The target is the endoribonuclease YbeY from Rhodospirillales.

Target sequence: MSINLEIRHKNWINLVGDPKGLCLCAARAALKSVGVSGQNIEIGVILADNKFVQILNQKWRGKDFPTNVLAFPNQERHDDLSRLNLLGDIVIAAGVVKQEAKDQKKTISDHVAHMIVHGTLHLLGYDHISEKSAVEMELLEINALSGINIANPYFSN

Starting binder: MFLSDEEIREAYKEPLRELAELAVQGDKEGFDERQLEIIARAKELVSEELLQVLIEIFEEQLSEKAAENGTDFYDNFHYYLSFARLARRLLNQ

In silico complex, binder last:
């Protein structure tokens, strides 16, 4: 499995000591939670600021406020370029994630790991539109995070 | 014989400007053909370490061409992702 990391906001290095290692660990855990082998799987991760994510959210989802994470699935180009299974890209907002971690009394690293798990499940086609799909997705997230020693994010502090 | 950062910027500015023009015109087939040609050539001339320089140049050209066309980089983000994904994938081959 590989992570193509793009850091668009310098503060990410100060927020997370090993961003690429964290993303790889979290994405691998998400794949394991759904029984998918990480062999030949590739995920892009863009670590950005709030404004970058806010503009993308507005233009691609019609919402004009920052969100913590966006997922851009790979639209199948073709065929046997699939030697590498490029799932797509995950974009994360530094300021939103930092504030949420503070509000929820989590480490920034644990919250980023959750965002990567969440984004990876979206790239795999999971959603939380219905109550049933939301419960299923949350259970997969809990399982993935437990596998990397991160507490259930859906319990209150 | 891999190109230096400065040589990459000089050699690829115009090809990537052309690619950005295809993107903002909505010519998806032309974009896909042209990006494959550019990356296939770059694989022989651009080291893995400096492949990010190509992606940065494309972002710059896409932003400039988008502005000339009354849009912005974010309106064309899917073309940015397409190029970045292709460049990174061919690097690993």
């Amino acid at each position: 499995m590989s992570i193509n990391l793009e850091i668009r906001h310098k503060n990410w290095i100060n927020l997370v000591g090993d961003p690429k290692g964290l993303c790889l660990c979290a994405a691998r855990a998400a794949l394991k939670s759904v029984g998918v082998s990480g062999q030949n799987i590739e995920i892009g991760v863009i670590l950005a600021d709030n404004k970058f994510v806010q503009i993308l959210n507005q233009k691609w989802r019609g919402k004009d406020f920052p969100t913590n994470v966006l997922a851009f699935p790979n639209q199948e180009r073709h065929d046997d370029l699939s030697r590498l299974n490029l799932l797509g890209d995950i974009v994360i907002a530094a300021g939103v994630v930092k504030q949420e971690a503070k509000d929820q009394k989590k480490t920034i690293s644990d919250h980023v790991a959750h965002m990567i798990v969440h984004g990876t499940l979206h790239l795999l086609g999971y959603d939380h539109i219905s109550e049933k799909s939301a419960v299923e997705m949350e259970l997969l997230e809990i399982n993935a995070l437990s596998g990397i020693n991160i507490a259930n994010p859906y319990f209150s502090n | 014989m891999f190109l230096s950062d400065e040589e990459i910027r000089e050699a690829y500015k115009e090809p990537l400007r052309e690619l950005a023009e295809l993107a903002v015109q909505g010519d998806k087939e032309g974009f896909d053909e042209r990006q494959l040609e550019i990356i296939a050539r770059a694989k022989e001339l651009v080291s893995e370490e400096l492949l990010q320089v190509l992606i940065e140049i494309f972002e710059e050209q896409l932003s400039e061409k988008a502005a000339e066309n009354g849009t912005d980089f974010y309106d064309n983000f899917h073309y940015y992702l397409s190029f970045a994904r292709l460049a990174r994938r061919l690097l690993n081959q």

Every structure here is computed, and every effect on binding is a judgment from how a model rates the interface, with nothing measured.

## Trial 1: Position 84

We begin with A84L, in the binder's fourth helix, and get a poorer predicted binder. The alanine has no steady contact with the target, and the leucine only grazes the target's Glu6, Ile46 and Asp89. It seems to add bulk without settling against that surface. We keep the starting design.

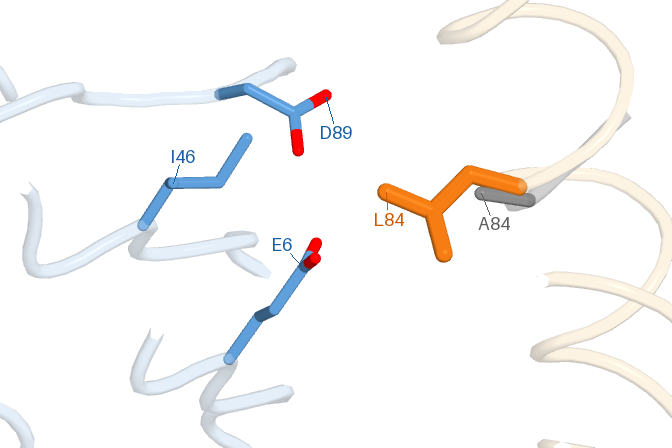
The A84L replacement near the target's Glu6, Ile46 and Asp89, with the old side chain in gray, the new one in orange and target residues in blue. Throughout, dashed lines are the polar contacts of just the one model drawn; the text counts only contacts that most of the models share.

## Trial 2: Position 78

With H78F, in the same helix, the modelled interaction gets stronger. Histidine packs against the target's Trp60, and phenylalanine keeps that contact while also reaching the target's Phe72. A nonpolar ring probably suits these aromatic neighbors better than a polar imidazole does. This design becomes the running best.

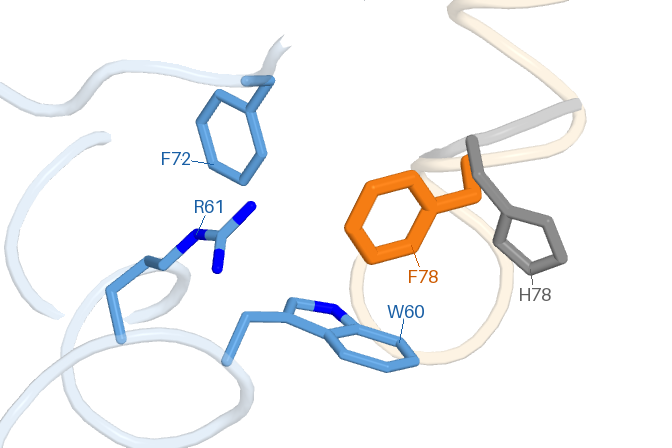
The H78F replacement with the target's Trp60, Arg61 and Phe72.

## Trial 3: Position 88

R88N, further along the fourth helix, leaves the prediction about level. Arginine lies against the target's Asn4 and forms a salt bridge with its Glu6, whereas the shorter, neutral asparagine just brushes Asn4. Elsewhere, the binder's Asn92 loses a hydrogen bond to Asn4, and its Arg85 gains packing on the target's Glu42. Apparently we can spare that salt bridge, but the running best stays as it is.

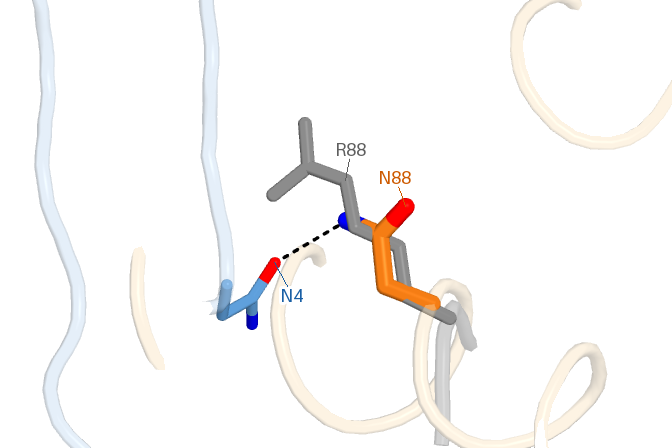
The R88N replacement beside the target's Asn4, with the old binder laid onto the new pose.

## Trial 4: Positions 84 and 88

Now we pair A84I with R88N, and the design comes out ahead in the prediction. Where alanine had no lasting contact, isoleucine packs on the target's Glu6 and Ile46. Asn88 rests on the target's Asn4, without arginine's salt bridge. The binder also rearranges around the target's Glu6: Gln52 gains a hydrogen bond to it and Ile55 packs against it, while Tyr80 loses its hydrogen bond.

Since R88N alone changes little, the gain points to Ile84, at least in the company of Asn88. Isoleucine branches closer to the backbone than leucine and may fit here more snugly, though leucine was tried only alongside Arg88. Both replacements go into the running best.

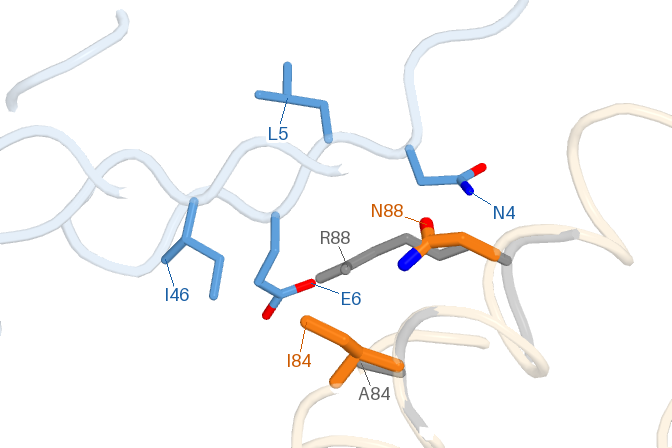
The A84I and R88N replacements with the target's Asn4, Leu5, Glu6 and Ile46, the old binder laid onto the new pose.

## Trial 5: Position 74

Y74V, early in the fourth helix, is far inferior by the score. Tyrosine spreads across the target's Phe52, Ile55, Leu56 and Lys59, and its backbone forms a hydrogen bond to the target's Trp60. Valine gives up both Phe52 and that bond, and the binder's Asp72 loses its salt bridge to Lys59. A small side chain seems unable to stand in for a broad ring on this largely hydrophobic patch. Tyr74 stays.

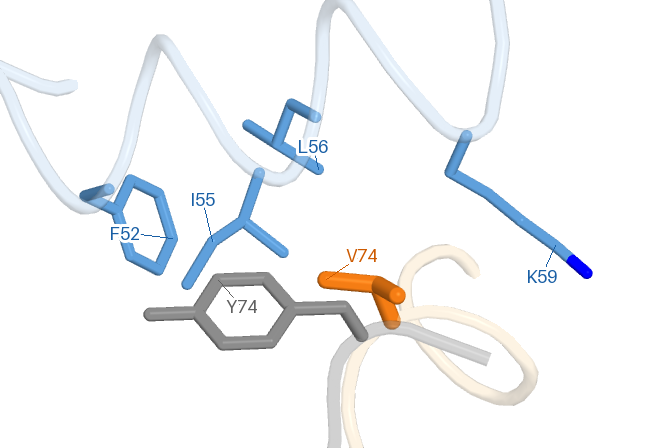
The Y74V replacement against the target's Phe52, Ile55, Leu56 and Lys59.

## Trial 6: Position 74

Y74M gives a much poorer predicted binder. Yet methionine touches the same target residues as tyrosine and keeps the backbone hydrogen bond. The binder's Phe73 comes off the target's Phe52, while its Leu81 picks up the target's Ile46. Those shifts hardly explain so large a drop. Perhaps a flexible chain cannot match the fit of a flat, rigid ring, even with the same partners. We keep the tyrosine.

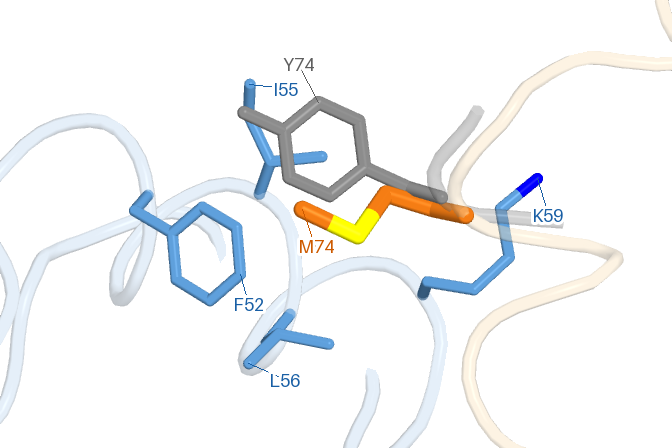
The Y74M replacement against the target's Phe52, Ile55, Leu56 and Lys59.

## Trial 7: Position 89

When R89E reverses a charge near the end of the fourth helix, the modelled interaction gets weaker. In the running best, Arg89 forms a salt bridge with the target's Glu42. Glutamate finds no steady partner, plausibly because it now faces a like charge. The binder's Gln52, Ile55 and Ile84 also lose their hold on the target's Glu6. Arg89 is retained.

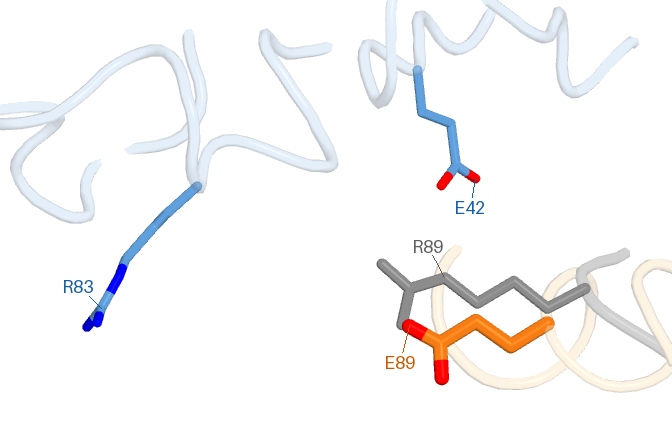
The R89E replacement with the target's Glu42 and Arg83.

## Trial 8: Position 77

F77W, in the fourth helix, is essentially a tie by the score. Phenylalanine sits among the target's Ile46, Phe52, Leu56 and Phe72, and tryptophan extends that reach to Trp60 and Val91. The binder's Leu81 also gains the target's Phe72.

Around the target's Glu6, however, the binder's Gln52, Ile55 and Ile84 lose contact, Tyr80 regains its hydrogen bond, and Glu59 brings a like charge close. The gains and losses may simply cancel. We stay with Phe77.

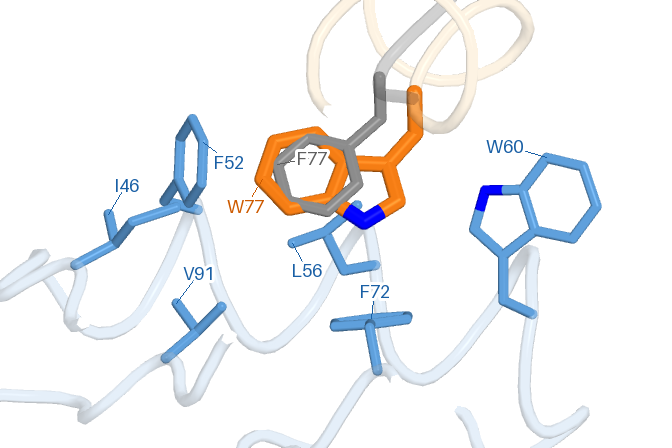
The F77W replacement among the target's Ile46, Phe52, Leu56, Trp60, Phe72 and Val91.

## Trial 9: Position 75

D75F, near the start of the fourth helix, comes out behind in the prediction. Aspartate packs against the target's Lys59 and forms a salt bridge with it. Phenylalanine only skims Lys59 and the target's Trp60, so we appear to have traded a charge pair for very little packing. The aspartate remains.

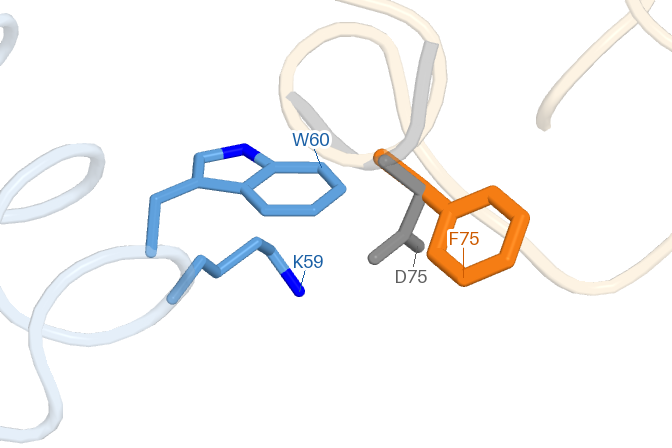
The D75F replacement beside the target's Lys59 and Trp60.

## Trial 10: Position 77

With F77H, the design falls far behind in the prediction. The model can no longer place the binder with confidence, so we have no reliable new contacts to read. Phenylalanine nestles against the target's Ile46, Phe52, Leu56 and Phe72, and tryptophan is tolerated there. A smaller, polar ring is likely a poor match for such greasy surroundings. The running best is unchanged.

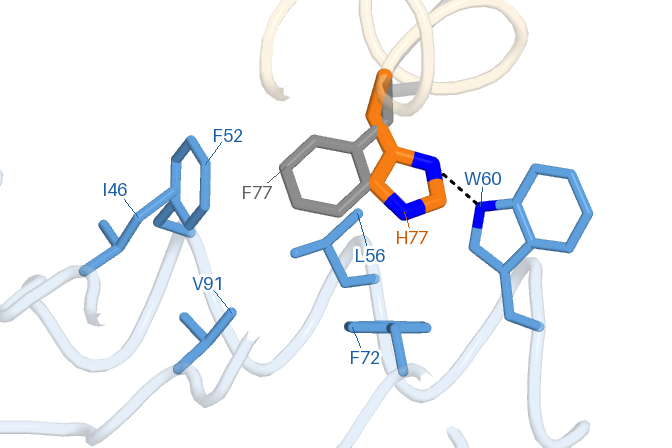
The F77H replacement with the target's Ile46, Phe52, Leu56, Trp60, Phe72 and Val91.

## Trial 11: Position 72

D72P, in the loop leading into the fourth helix, makes the modelled interaction much weaker. Aspartate forms a salt bridge with the target's Lys59, and proline makes no steady contact. Its neighbors suffer too: the binder's Phe73 leaves the target's Phe52, and Tyr74 loses both its packing on Lys59 and its backbone bond to Trp60. The binder's Leu81 does gain the target's Ile46.

Besides removing a charge, proline restricts the backbone, which may shift the start of the helix. We keep Asp72.

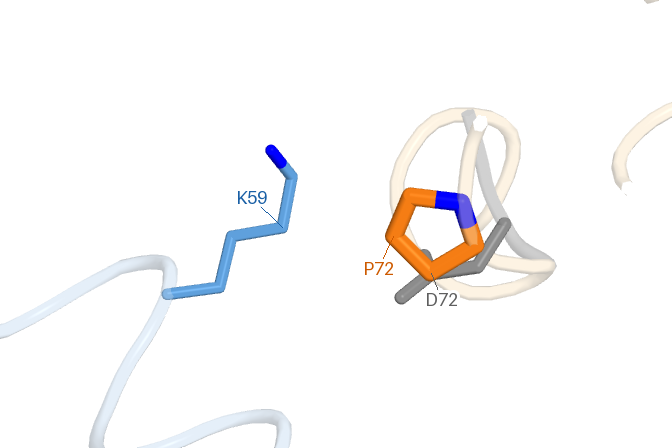
The D72P replacement near the target's Lys59.

## Trial 12: Positions 74 and 78

Together, Y74F and F78W in the fourth helix are inferior by the score. Phe74 preserves tyrosine's packing partners and its backbone hydrogen bond. Trp78, by contrast, has no stable contact, where phenylalanine packed on the target's Trp60 and Phe72.

That suggests tryptophan is too bulky here. But neither replacement is tested alone, and methionine has shown that position 74 can keep its contacts and still fare badly. Neither is carried forward.

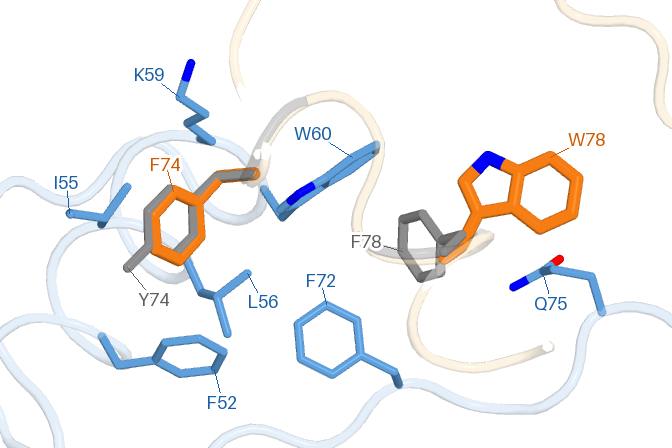
The Y74F and F78W replacements with the target's Phe52, Ile55, Leu56, Lys59, Trp60, Phe72 and Gln75.

## Trial 13: Position 52

Q52H, in the binder's third helix, makes no clear difference to predicted binding. Glutamine donates a hydrogen bond to the target's Glu6, and histidine has no persistent contact. That bond, taken alone, seems to contribute little. The running best keeps its glutamine.

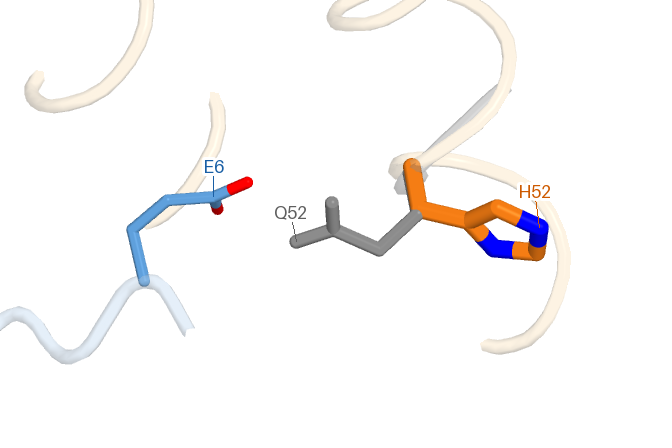
The Q52H replacement near the target's Glu6.

## Trial 14: Position 87

A87V, in the fourth helix, yields a better predicted binder. Neither alanine nor valine makes steady contact with the target. What changes lies nearby: the binder's Asn88 gains a hydrogen bond to the target's Glu6, and its Asn92 gains one to the backbone of the target's Ile3. The larger side chain may adjust how this end of the helix sits, though the contacts do not show how. Val87 joins the running best.

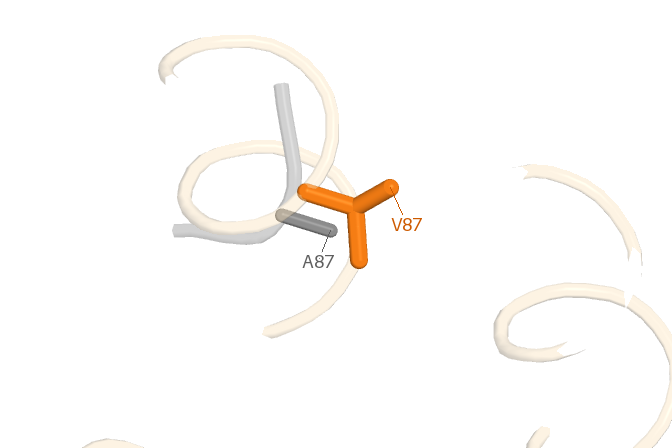
The A87V replacement, with no target residue close enough to be drawn.

## Trial 15: Position 74

Y74K is a far poorer predicted binder. The model finds no dependable placement for it, so we cannot say what the lysine touches. It takes away the ring that covers the target's Phe52, Ile55 and Leu56, and would probably put a positive charge beside the target's Lys59. As with valine and methionine, the missing ring is a likely part of the cost. Tyr74 stays.

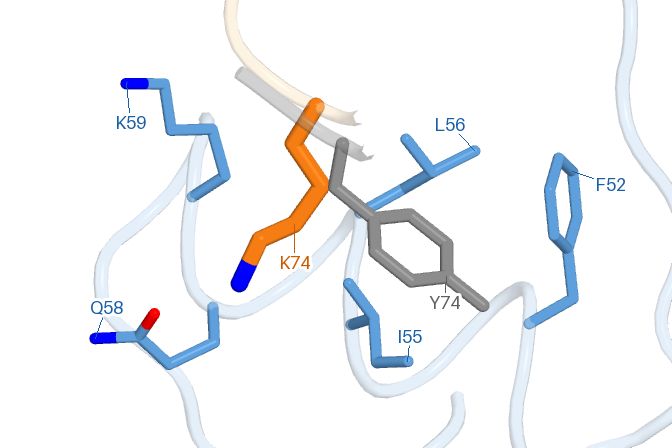
The Y74K replacement with the target's Phe52, Ile55, Leu56, Gln58 and Lys59.

## What this target wants

The overall best design comes from trial 14 and carries H78F, A84I, A87V and R88N. It is far superior to the start by the score, and its interface is predicted with confidence.

Final binder: MFLSDEEIREAYKEPLRELAELAVQGDKEGFDERQLEIIARAKELVSEELLQVLIEIFEEQLSEKAAENGTDFYDNFFYYLSFIRLVNRLLNQ

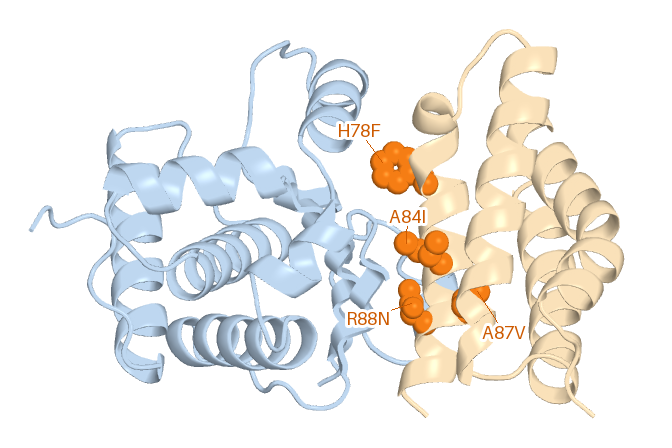
The whole final complex, with the target in pale blue, the binder in pale orange and the side chains that differ from the start as orange spheres.

The predictions favor a binder whose fourth helix lays aromatic rings on the target's hydrophobic surface. They prefer tyrosine at binder position 74, over the target's Phe52, Ile55 and Leu56. Position 77 takes phenylalanine or tryptophan, against the target's Ile46, Phe52, Leu56 and Phe72. Position 78 does best with phenylalanine, touching the target's Trp60 and Phe72.

Around that core, they favor complementary charges: the binder's Asp72 and Asp75 for the target's Lys59, and its Arg89 for the target's Glu42. Isoleucine at binder position 84, tested with Asn88, supplies packing on the target's Glu6 and Ile46, and valine at 87 appears to help indirectly. Binder positions 52 and 88 are more forgiving.

On the binder, the predictions argue most strongly against a nonaromatic side chain at 74, histidine at 77 and proline at 72. They also discourage trading the salt bridges at 75 and 89 for a ring or a like charge, and adding bulk that fails to pack, as with leucine at 84 and possibly tryptophan at 78.